# Mutations of a helical minibinder against an enterococcal DUF2187 protein

A tyrosine on a β-strand was the most distinctive residue of the site, offering both an aromatic face for packing and a hydroxyl for hydrogen bonding. It belonged to the target, a DUF2187 domain-containing protein from Enterococcus, which was approached by two helices of an 86-residue minibinder. All structures, and all gains, losses and ties reported here, were computed rather than measured.

Target sequence: MNSKTFGYKLTVPLFASEKFAVGSKVAFPYENSHHEGTIETMMNNSAVVKISQSPSKALIDYKTVISYKKLTCVE

Starting binder: SEDLEDEAILAIETIIDGARFVARREGDPEAVERVVRHGLENVADALSEGLKSPEFRRRFRRLERNLRRRVAAILEEIRRRRRRRR

Computed backbone of the complex, before any changes:
Amino acid sequence: MNSKTFGYKLTVPLFASEKFAVGSKVAFPYENSHHEGTIETMMNNSAVVKISQSPSKALIDYKTVISYKKLTCVE
Amino acid sequence: SEDLEDEAILAIETIIDGARFVARREGDPEAVERVVRHGLENVADALSEGLKSPEFRRRFRRLERNLRRRVAAILEEIRRRRRRRR
């Protein structure tokens, strides 16, 4: 049996599923600066995050892959 | 290992989509190269345990080569558009 994401091809580890979900607001370092975004896809070791706050206006709505190790929940 | 390869594929497609997004928004080859470099660094870090496997590392390098060919096409399109404006 796979983890709690039964039926999906990609396994999401329990520690990540206890802290994060699709739609979670998260913070992470990117290009040596603080960025915030929303999780769009959860994968085994990482999530796809859409940037919503950045020092660079050009990165708003940009999507990238961030390791769970670098993500922090934002209330 | 199927999960790791699927994750790598999804991550690579995300980097490509991101490169296209930046290309459309800025039209700047350096900006595209920067986001691709950072994307690959983040993915390699996230998959670092998996990359200890020679078999997965070889498959990841193949995905990376494919990404670089697709990025080169994006960069060439930027350069072609700049030539037409001049």
């Amino acid at each position: 049996m796979n983890s709690k994401t039964f039926g999906y091809k990609l396994t999401v580890p329990l520690f990540a599923s206890e802290k994060f979900a699709v739609g979670s607001k998260v913070a992470f370092p990117y290009e040596n600066s603080h960025h915030e975004g929303t999780i769009e896809t959860m994968m085994n070791n990482s999530a796809v995050v859409k940037i919503s706050q950045s020092p660079s206006k050009a990165l708003i709505d940009y999507k990238t892959v961030i390791s769970y190790k670098k993500l922090t929940c934002v209330e | 290992s199927e999960d790791l390869e699927d994750e790598a594929i999804l991550a690579i497609e995300t980097i490509i989509d991101g490169a296209r997004f930046v290309a459309r928004r800025e039209g700047d080859p350096e900006a595209v190269e920067r986001v691709v470099r950072h994307g690959l660094e983040n993915v390699a870090d996230a998959l670092s345990e998996g990359l200890k496997s020679p078999e997965f590392r070889r498959r990841f390098r193949r995905l990376e080569r494919n990404l670089r060919r697709r990025v080169a096409a994006i960069l060439e399109e930027i350069r072609r558009r700049r030539r037409r404006r001049r």

The binder's first helix ran from target Thr11 and Met43 to the tyrosine, Tyr62, and nearby Ala58. Its second helix met target Tyr30, Glu31, Val65 and Lys70. Every mutation was made in the binder, on the best design so far.

## Leucine 10 to methionine, arginine 25 to lysine, arginine 34 to asparagine

The predicted interaction between this mutant and the target was unaffected. In the first helix, Met10 still touched target Met43 and added target Leu10, while Lys25 still donated hydrogen bonds to the target backbone. In the second, Asn34 gave up the salt bridge to target Glu31, which was either dispensable or compensated. The starting design was retained.

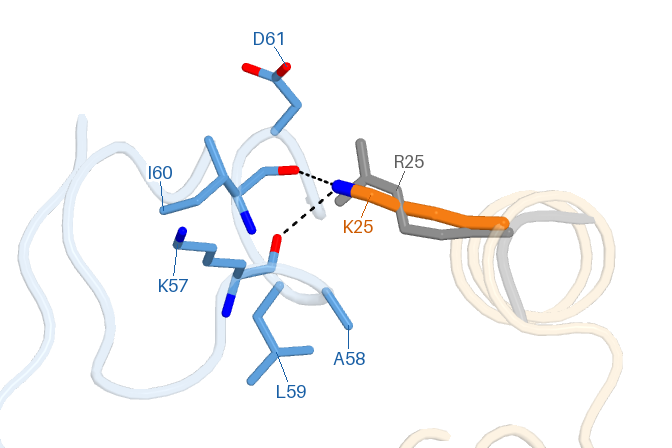
Arginine 25 to lysine beside target Lys57 to Asp61, with the old side chain gray, the new one orange and target residues blue. Only one of the repeated predictions is pictured each time, with dashes for its possible hydrogen bonds; the text counts only contacts that most of the models share.

## Valine 22 to isoleucine, arginine 25 to tyrosine, glutamate 26 to aspartate

The computed verdict on this combination was neutral. Ile22 lay against target Tyr62 as valine had. Tyr25 lost the backbone hydrogen bonds to target Ala58 and Ile60, and the shorter Asp26 no longer reached Ala58. The contacts did not explain why these losses were tolerated.

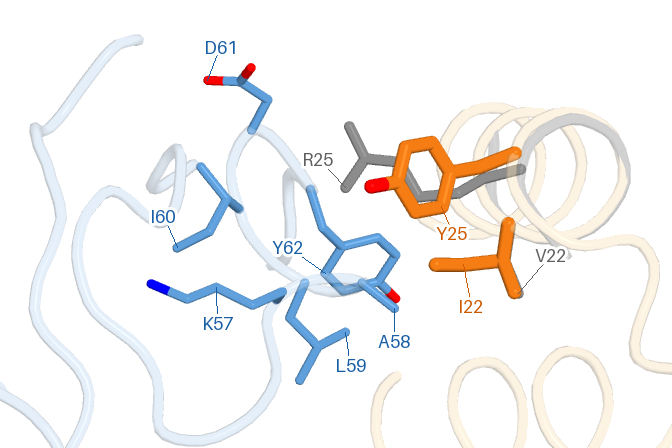
Arginine 25 to tyrosine and valine 22 to isoleucine near target Lys57 to Tyr62.

## Glutamate 2 to proline, alanine 11 to serine, glycine 50 to proline

The resulting mutant was predicted to be a tighter binder than the starting design. The mutated residues themselves made little contact: Pro2 had no stable partner, Ser11 grazed target Met43 and Val65, and Pro50 brushed target Asn45. However, binder Leu4 now met target Asn44, and binder Asp6 engaged target Tyr8 and the Lys9 backbone. Proline restricts the backbone and may have adjusted how the helices sat, but no mutation could be credited alone. All three were carried forward.

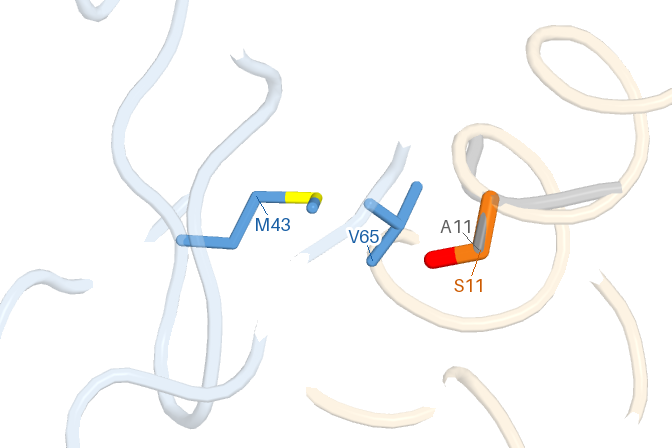
Alanine 11 to serine beside target Met43 and Val65.

## Valine 35 to threonine

With threonine here, modelled binding matched that of the best design so far. Threonine is branched like valine and preserved the second helix's contact with target Tyr62. The salt bridge from binder Arg34 to target Glu31 disappeared, again without evident cost.

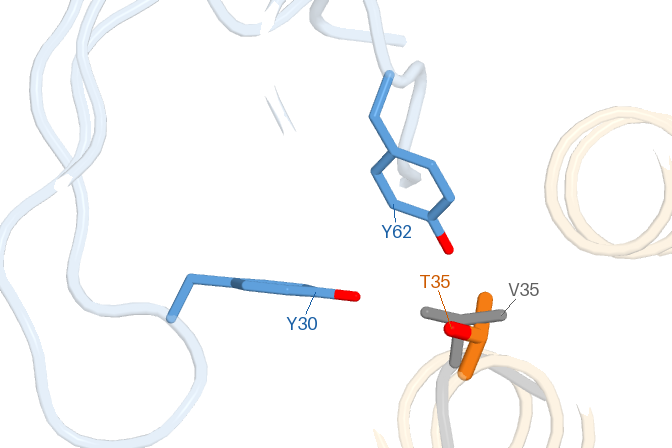
Valine 35 to threonine near target Tyr30 and Tyr62.

## Glutamate 26 to leucine

The Leu26 mutation left the predicted interaction unchanged. Both side chains rested on target Ala58, suggesting that this contact needed no charge. New contacts elsewhere, including a salt bridge from binder Asp45 to target Lys69, brought no net benefit.

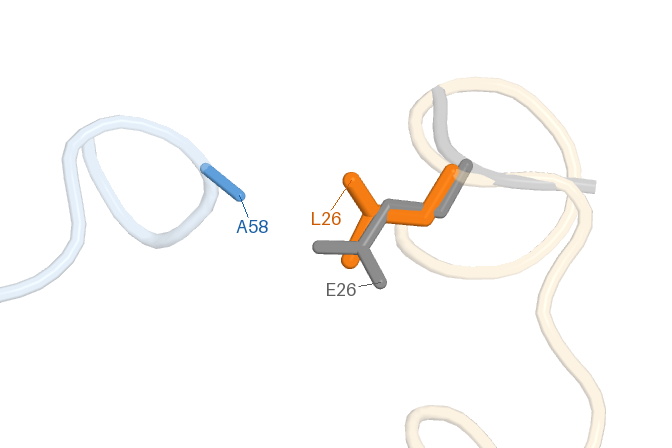
Glutamate 26 to leucine beside target Ala58.

## Glycine 39 to aspartate

For the Asp39 mutant, the computed verdict was a gain. Glycine had made no lasting contact from this second-helix position. Aspartate nestled against target Tyr30 and Tyr62 and formed hydrogen bonds with both and with target Thr64. A carboxylate is a good acceptor for hydroxyl groups, which probably explained the improvement. Elsewhere, binder Asp17 gained a salt bridge to target Lys4. Asp39 was carried forward.

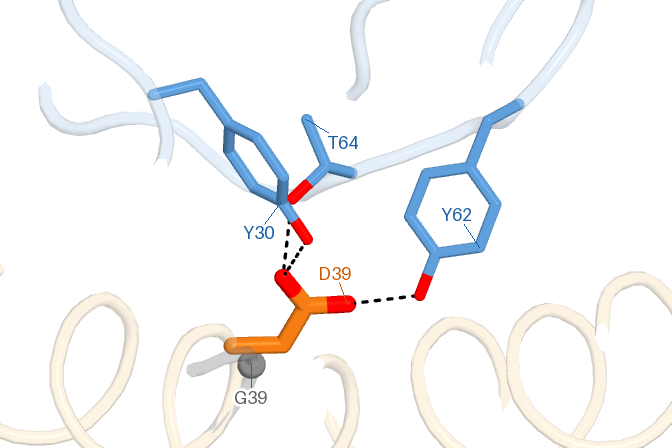
Glycine 39 to aspartate among target Tyr30, Tyr62 and Thr64.

## Glycine 18 to glutamate

The Glu18 mutant was predicted to be a far looser binder than the best design so far. Glycine had only skimmed target Tyr62, whereas glutamate pressed on Tyr62 and Lys63 and bonded to the Lys63 backbone. Yet binder Asp3, Thr14 and Arg25 each lost a packing contact, suggesting that the long side chain displaced the first helix.

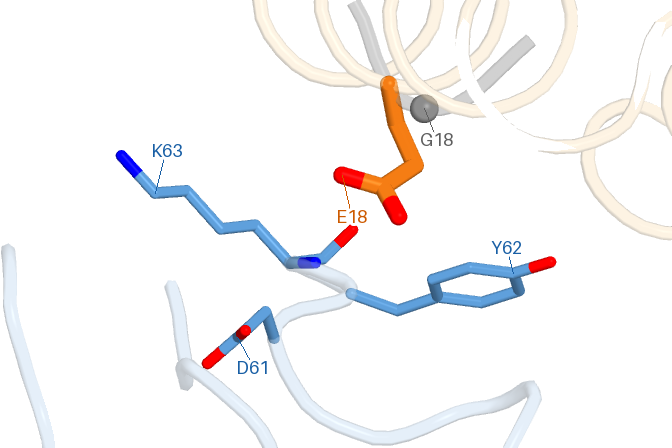
Glycine 18 to glutamate beside target Asp61, Tyr62 and Lys63.

## Arginine 25 to leucine

With leucine here, the binder was expected to hold the target much more loosely. Arginine had hydrogen-bonded to the backbone of target Lys57, Ala58 and Ile60, which a hydrocarbon side chain cannot do. The mutant could not be placed reliably on the target. Lost bonding was plausibly only part of the cause, since Tyr25 had been tolerated without it in an earlier combination.

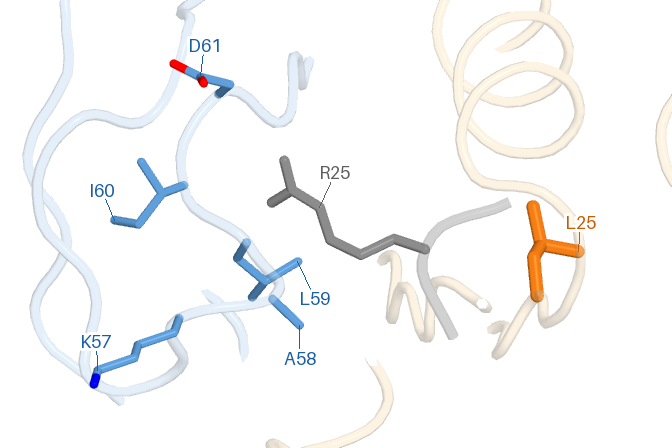
Arginine 25 to leucine near target Lys57 to Asp61, with the mutant laid onto the earlier design's pose.

## Aspartate 3 to isoleucine

The modelled interaction was indifferent to this mutation. Near the start of the first helix, isoleucine gave up a hydrogen bond to target Thr11 but still touched that residue, and exchanged target Lys9 for Asn44. The bond thus appeared replaceable.

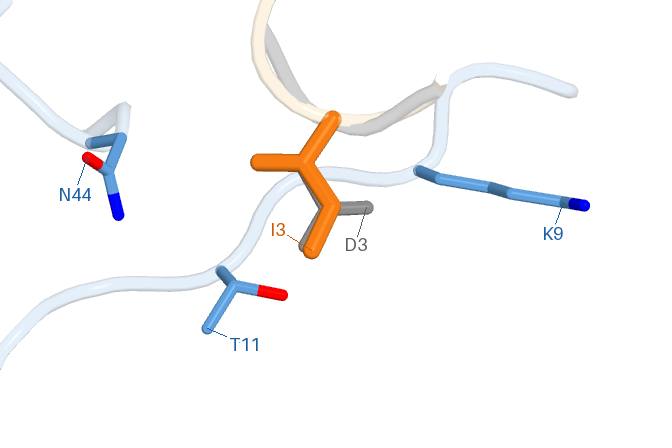
Aspartate 3 to isoleucine near target Lys9, Thr11 and Asn44.

## Glycine 18 to serine

The predicted verdict on Ser18 was neutral. Like glutamate, serine contacted target Tyr62 and bonded to the Lys63 backbone, but it spared the other contacts of the helix. The contrast suggested room for only a small side chain.

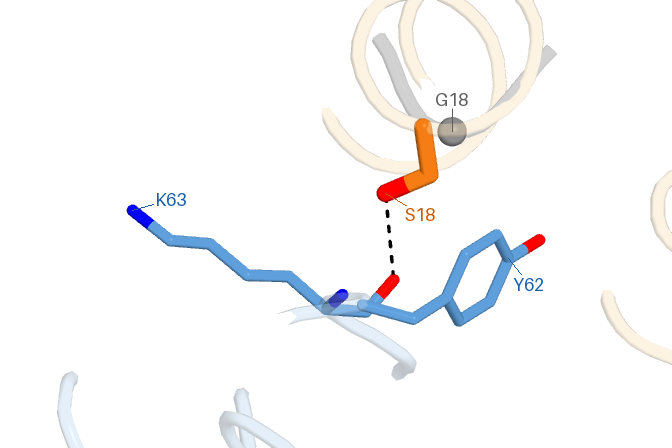
Glycine 18 to serine beside target Tyr62 and Lys63.

## Leucine 4 to lysine, aspartate 6 to asparagine, glutamate 13 to proline

This mutant was computed to be a much weaker binder than the best design so far. Asn6 preserved aspartate's contacts with target Tyr8 and Lys9, but Lys4 left target Asn44 and Pro13 lost a faint contact with Tyr8. Proline within a helix breaks its backbone hydrogen bonding, which might explain why binder Ser11, Thr14 and Asp17 also lost contacts. Its effect was not isolated.

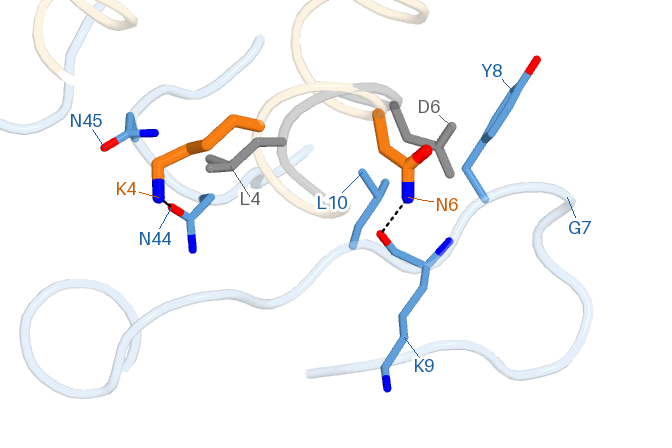
Aspartate 6 to asparagine and leucine 4 to lysine near target Gly7 to Leu10, Asn44 and Asn45.

## Phenylalanine 21 to lysine, histidine 38 to lysine, alanine 46 to leucine

With these mutations, the binder was predicted to bind more loosely. Lys21 kept target Asp61 but lost Tyr62, and Lys38 kept target Glu31 but lost its backbone hydrogen bond and the contact with Tyr30. Leu46 touched target Ser46 instead of Ser67. Removing rings from both target tyrosines was a plausible cause, although the larger leucine may have contributed.

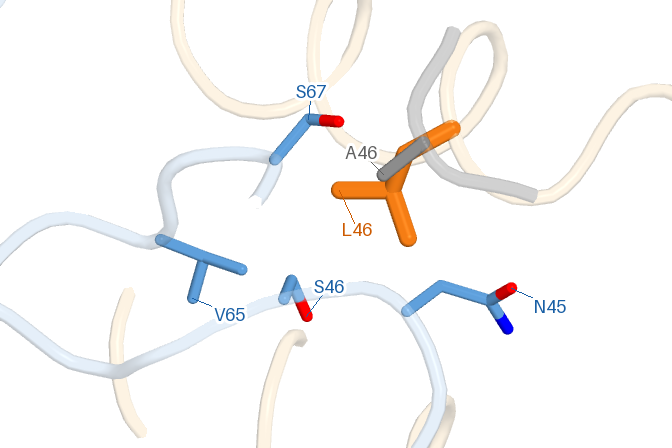
Alanine 46 to leucine near target Asn45, Ser46, Val65 and Ser67.

## Aspartate 3 to glutamate

The predicted interaction of the Glu3 mutant with the target was unaffected. The longer acid remained against target Lys9 and Thr11 without the hydrogen bond to Thr11, supporting the view that this position was permissive.

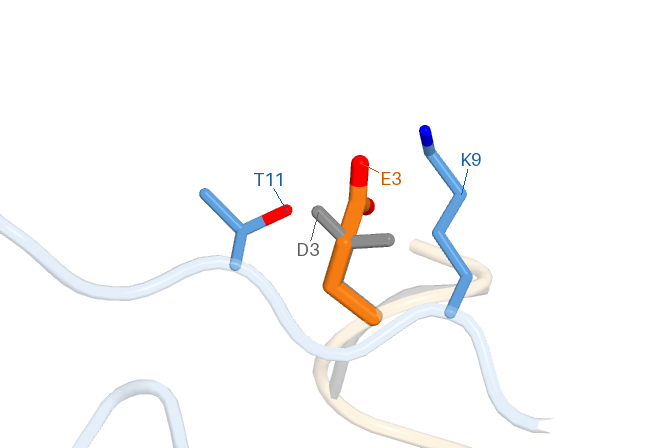
Aspartate 3 to glutamate beside target Lys9 and Thr11.

## Leucine 10 to alanine, threonine 14 to tryptophan, leucine 47 to phenylalanine

The computed verdict was a large loss. Binder Leu10 had fitted among target Thr5, Tyr8, Leu10 and Met43, whereas alanine only grazed Met43. Trp14 added target Val48 to threonine's partners, Lys63 and Val65, while Phe47 scarcely reached target Asn45. Binder residues 3, 4 and 6 also lost contacts. An emptied hydrophobic patch, crowding by tryptophan, or both may have unseated the first helix.

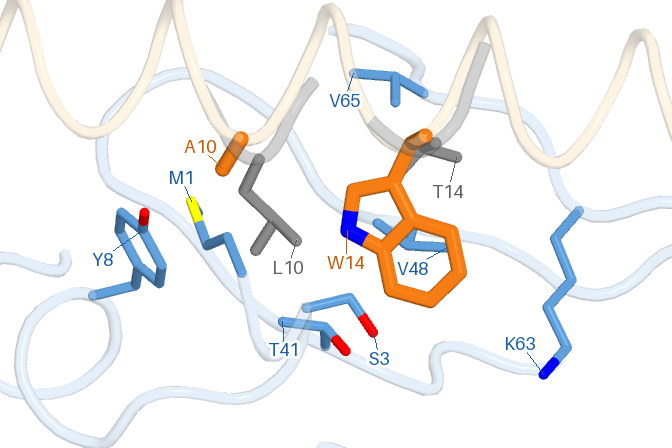
Threonine 14 to tryptophan and leucine 10 to alanine near target Tyr8, Thr41, Val48, Lys63 and Val65.

## Glutamate 7 to aspartate, glycine 18 to isoleucine, arginine 25 to serine

The resulting mutant was predicted to be a far looser binder. Glu7 had hydrogen-bonded to the side chains and backbone of target Asn45 and Ser46; the shorter aspartate bonded only to the Asn44 backbone. Ile18 put bulk against target Tyr62 and Thr64, and Ser25 lost arginine's backbone bonds. Any of these first-helix changes could have contributed.

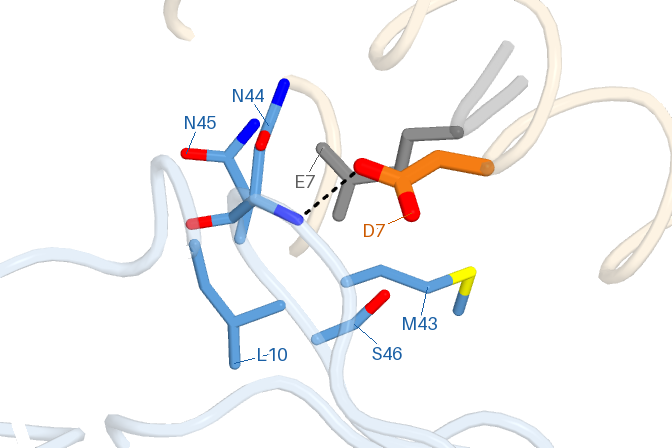
Glutamate 7 to aspartate near target Leu10 and Met43 to Ser46.

## Arginine 25 to lysine

With this mutation alone, modelled binding resembled that of the best design so far. Lysine kept the contact with target Ala58 and the backbone bond to Ile60, though not those to Lys57 and Ala58. Unlike leucine, it offered a long, positively charged donor, which apparently sufficed.

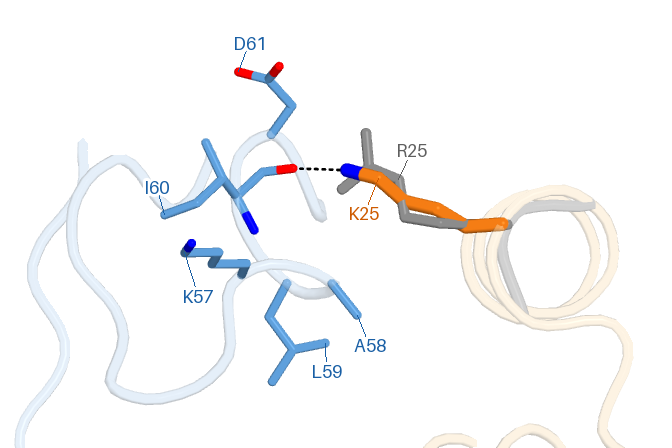
Arginine 25 to lysine beside target Lys57 to Asp61.

## Glutamate 7 to lysine, isoleucine 9 to histidine, glutamate 26 to serine

The predicted interaction suffered severely, and no dependable binding arrangement emerged. The original residues had met the target's Met43 to Ser46 segment, Tyr8 and Ala58, respectively. Replacing the Glu7 acceptor with a positively charged donor was the likeliest cause, since position 26 had tolerated other mutations, but His9 could not be excluded.

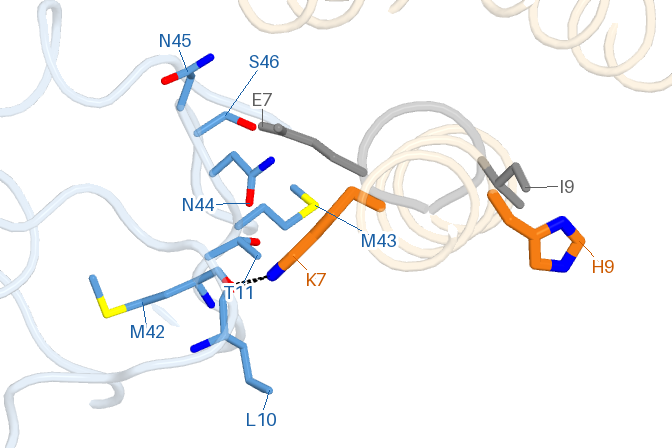
Glutamate 7 to lysine and isoleucine 9 to histidine near target Leu10, Thr11 and Met42 to Ser46.

## Proline 2 to leucine, glycine 18 to tryptophan, arginine 25 to tyrosine

Here the computed verdict was a large loss. Leu2 lost a marginal contact with target Lys9, and Tyr25 again had no stable partner. Trp18 lay against target Leu59 and Tyr62, while binder Phe21, Val22 and Arg34 lost packing contacts. As Tyr25 had once been tolerated, crowding at position 18 was the more plausible explanation, though unproven.

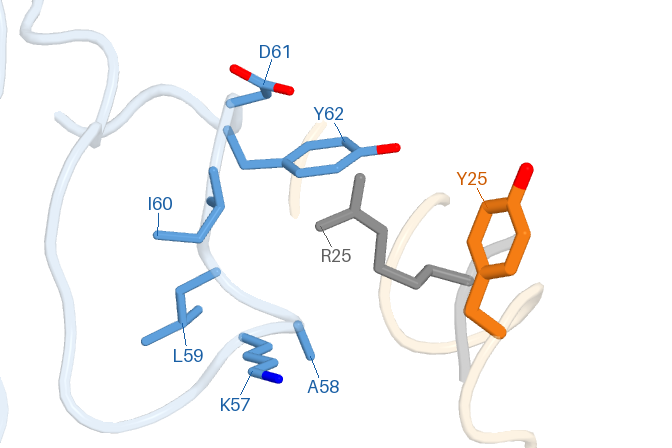
Arginine 25 to tyrosine near target Lys57 to Tyr62.

## The final design and the preferences of the target

The best design overall combined glutamate 2 to proline, alanine 11 to serine, glycine 50 to proline and glycine 39 to aspartate. Its interface was modelled with confidence, and it was predicted to bind far better than the starting design.

Final binder: SPDLEDEAILSIETIIDGARFVARREGDPEAVERVVRHDLENVADALSEPLKSPEFRRRFRRLERNLRRRVAAILEEIRRRRRRRR

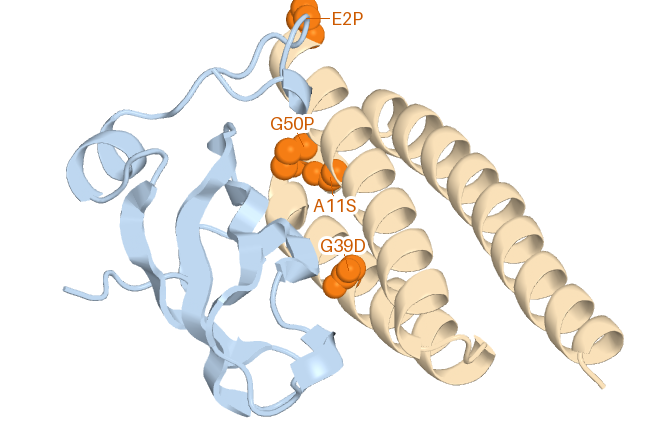
The final complex, with the target pale blue, the binder pale orange and side chains that differ from the start as orange spheres.

The predictions most clearly favored aspartate at binder position 39, accepting hydrogen bonds from target Tyr30, Tyr62 and Thr64. They also favored arginine or lysine at 25, facing the target backbone around Ile60, and glycine or serine at 18, close to target Tyr62. On evidence from combined mutations only, they supported glutamate at 7 for target Asn45 and Ser46, leucine or methionine at 10 for target Met43, rings at 21 and 38 for the two tyrosines, and keeping Pro2, Ser11 and Pro50 together.

Binder positions 3, 26 and 35 tolerated the alternatives tried singly. The predictions argued against large side chains at 18 and leucine at 25 and, less certainly, against tryptophan at 14, proline in the middle of the first helix, and shortening or reversing the charge of Glu7.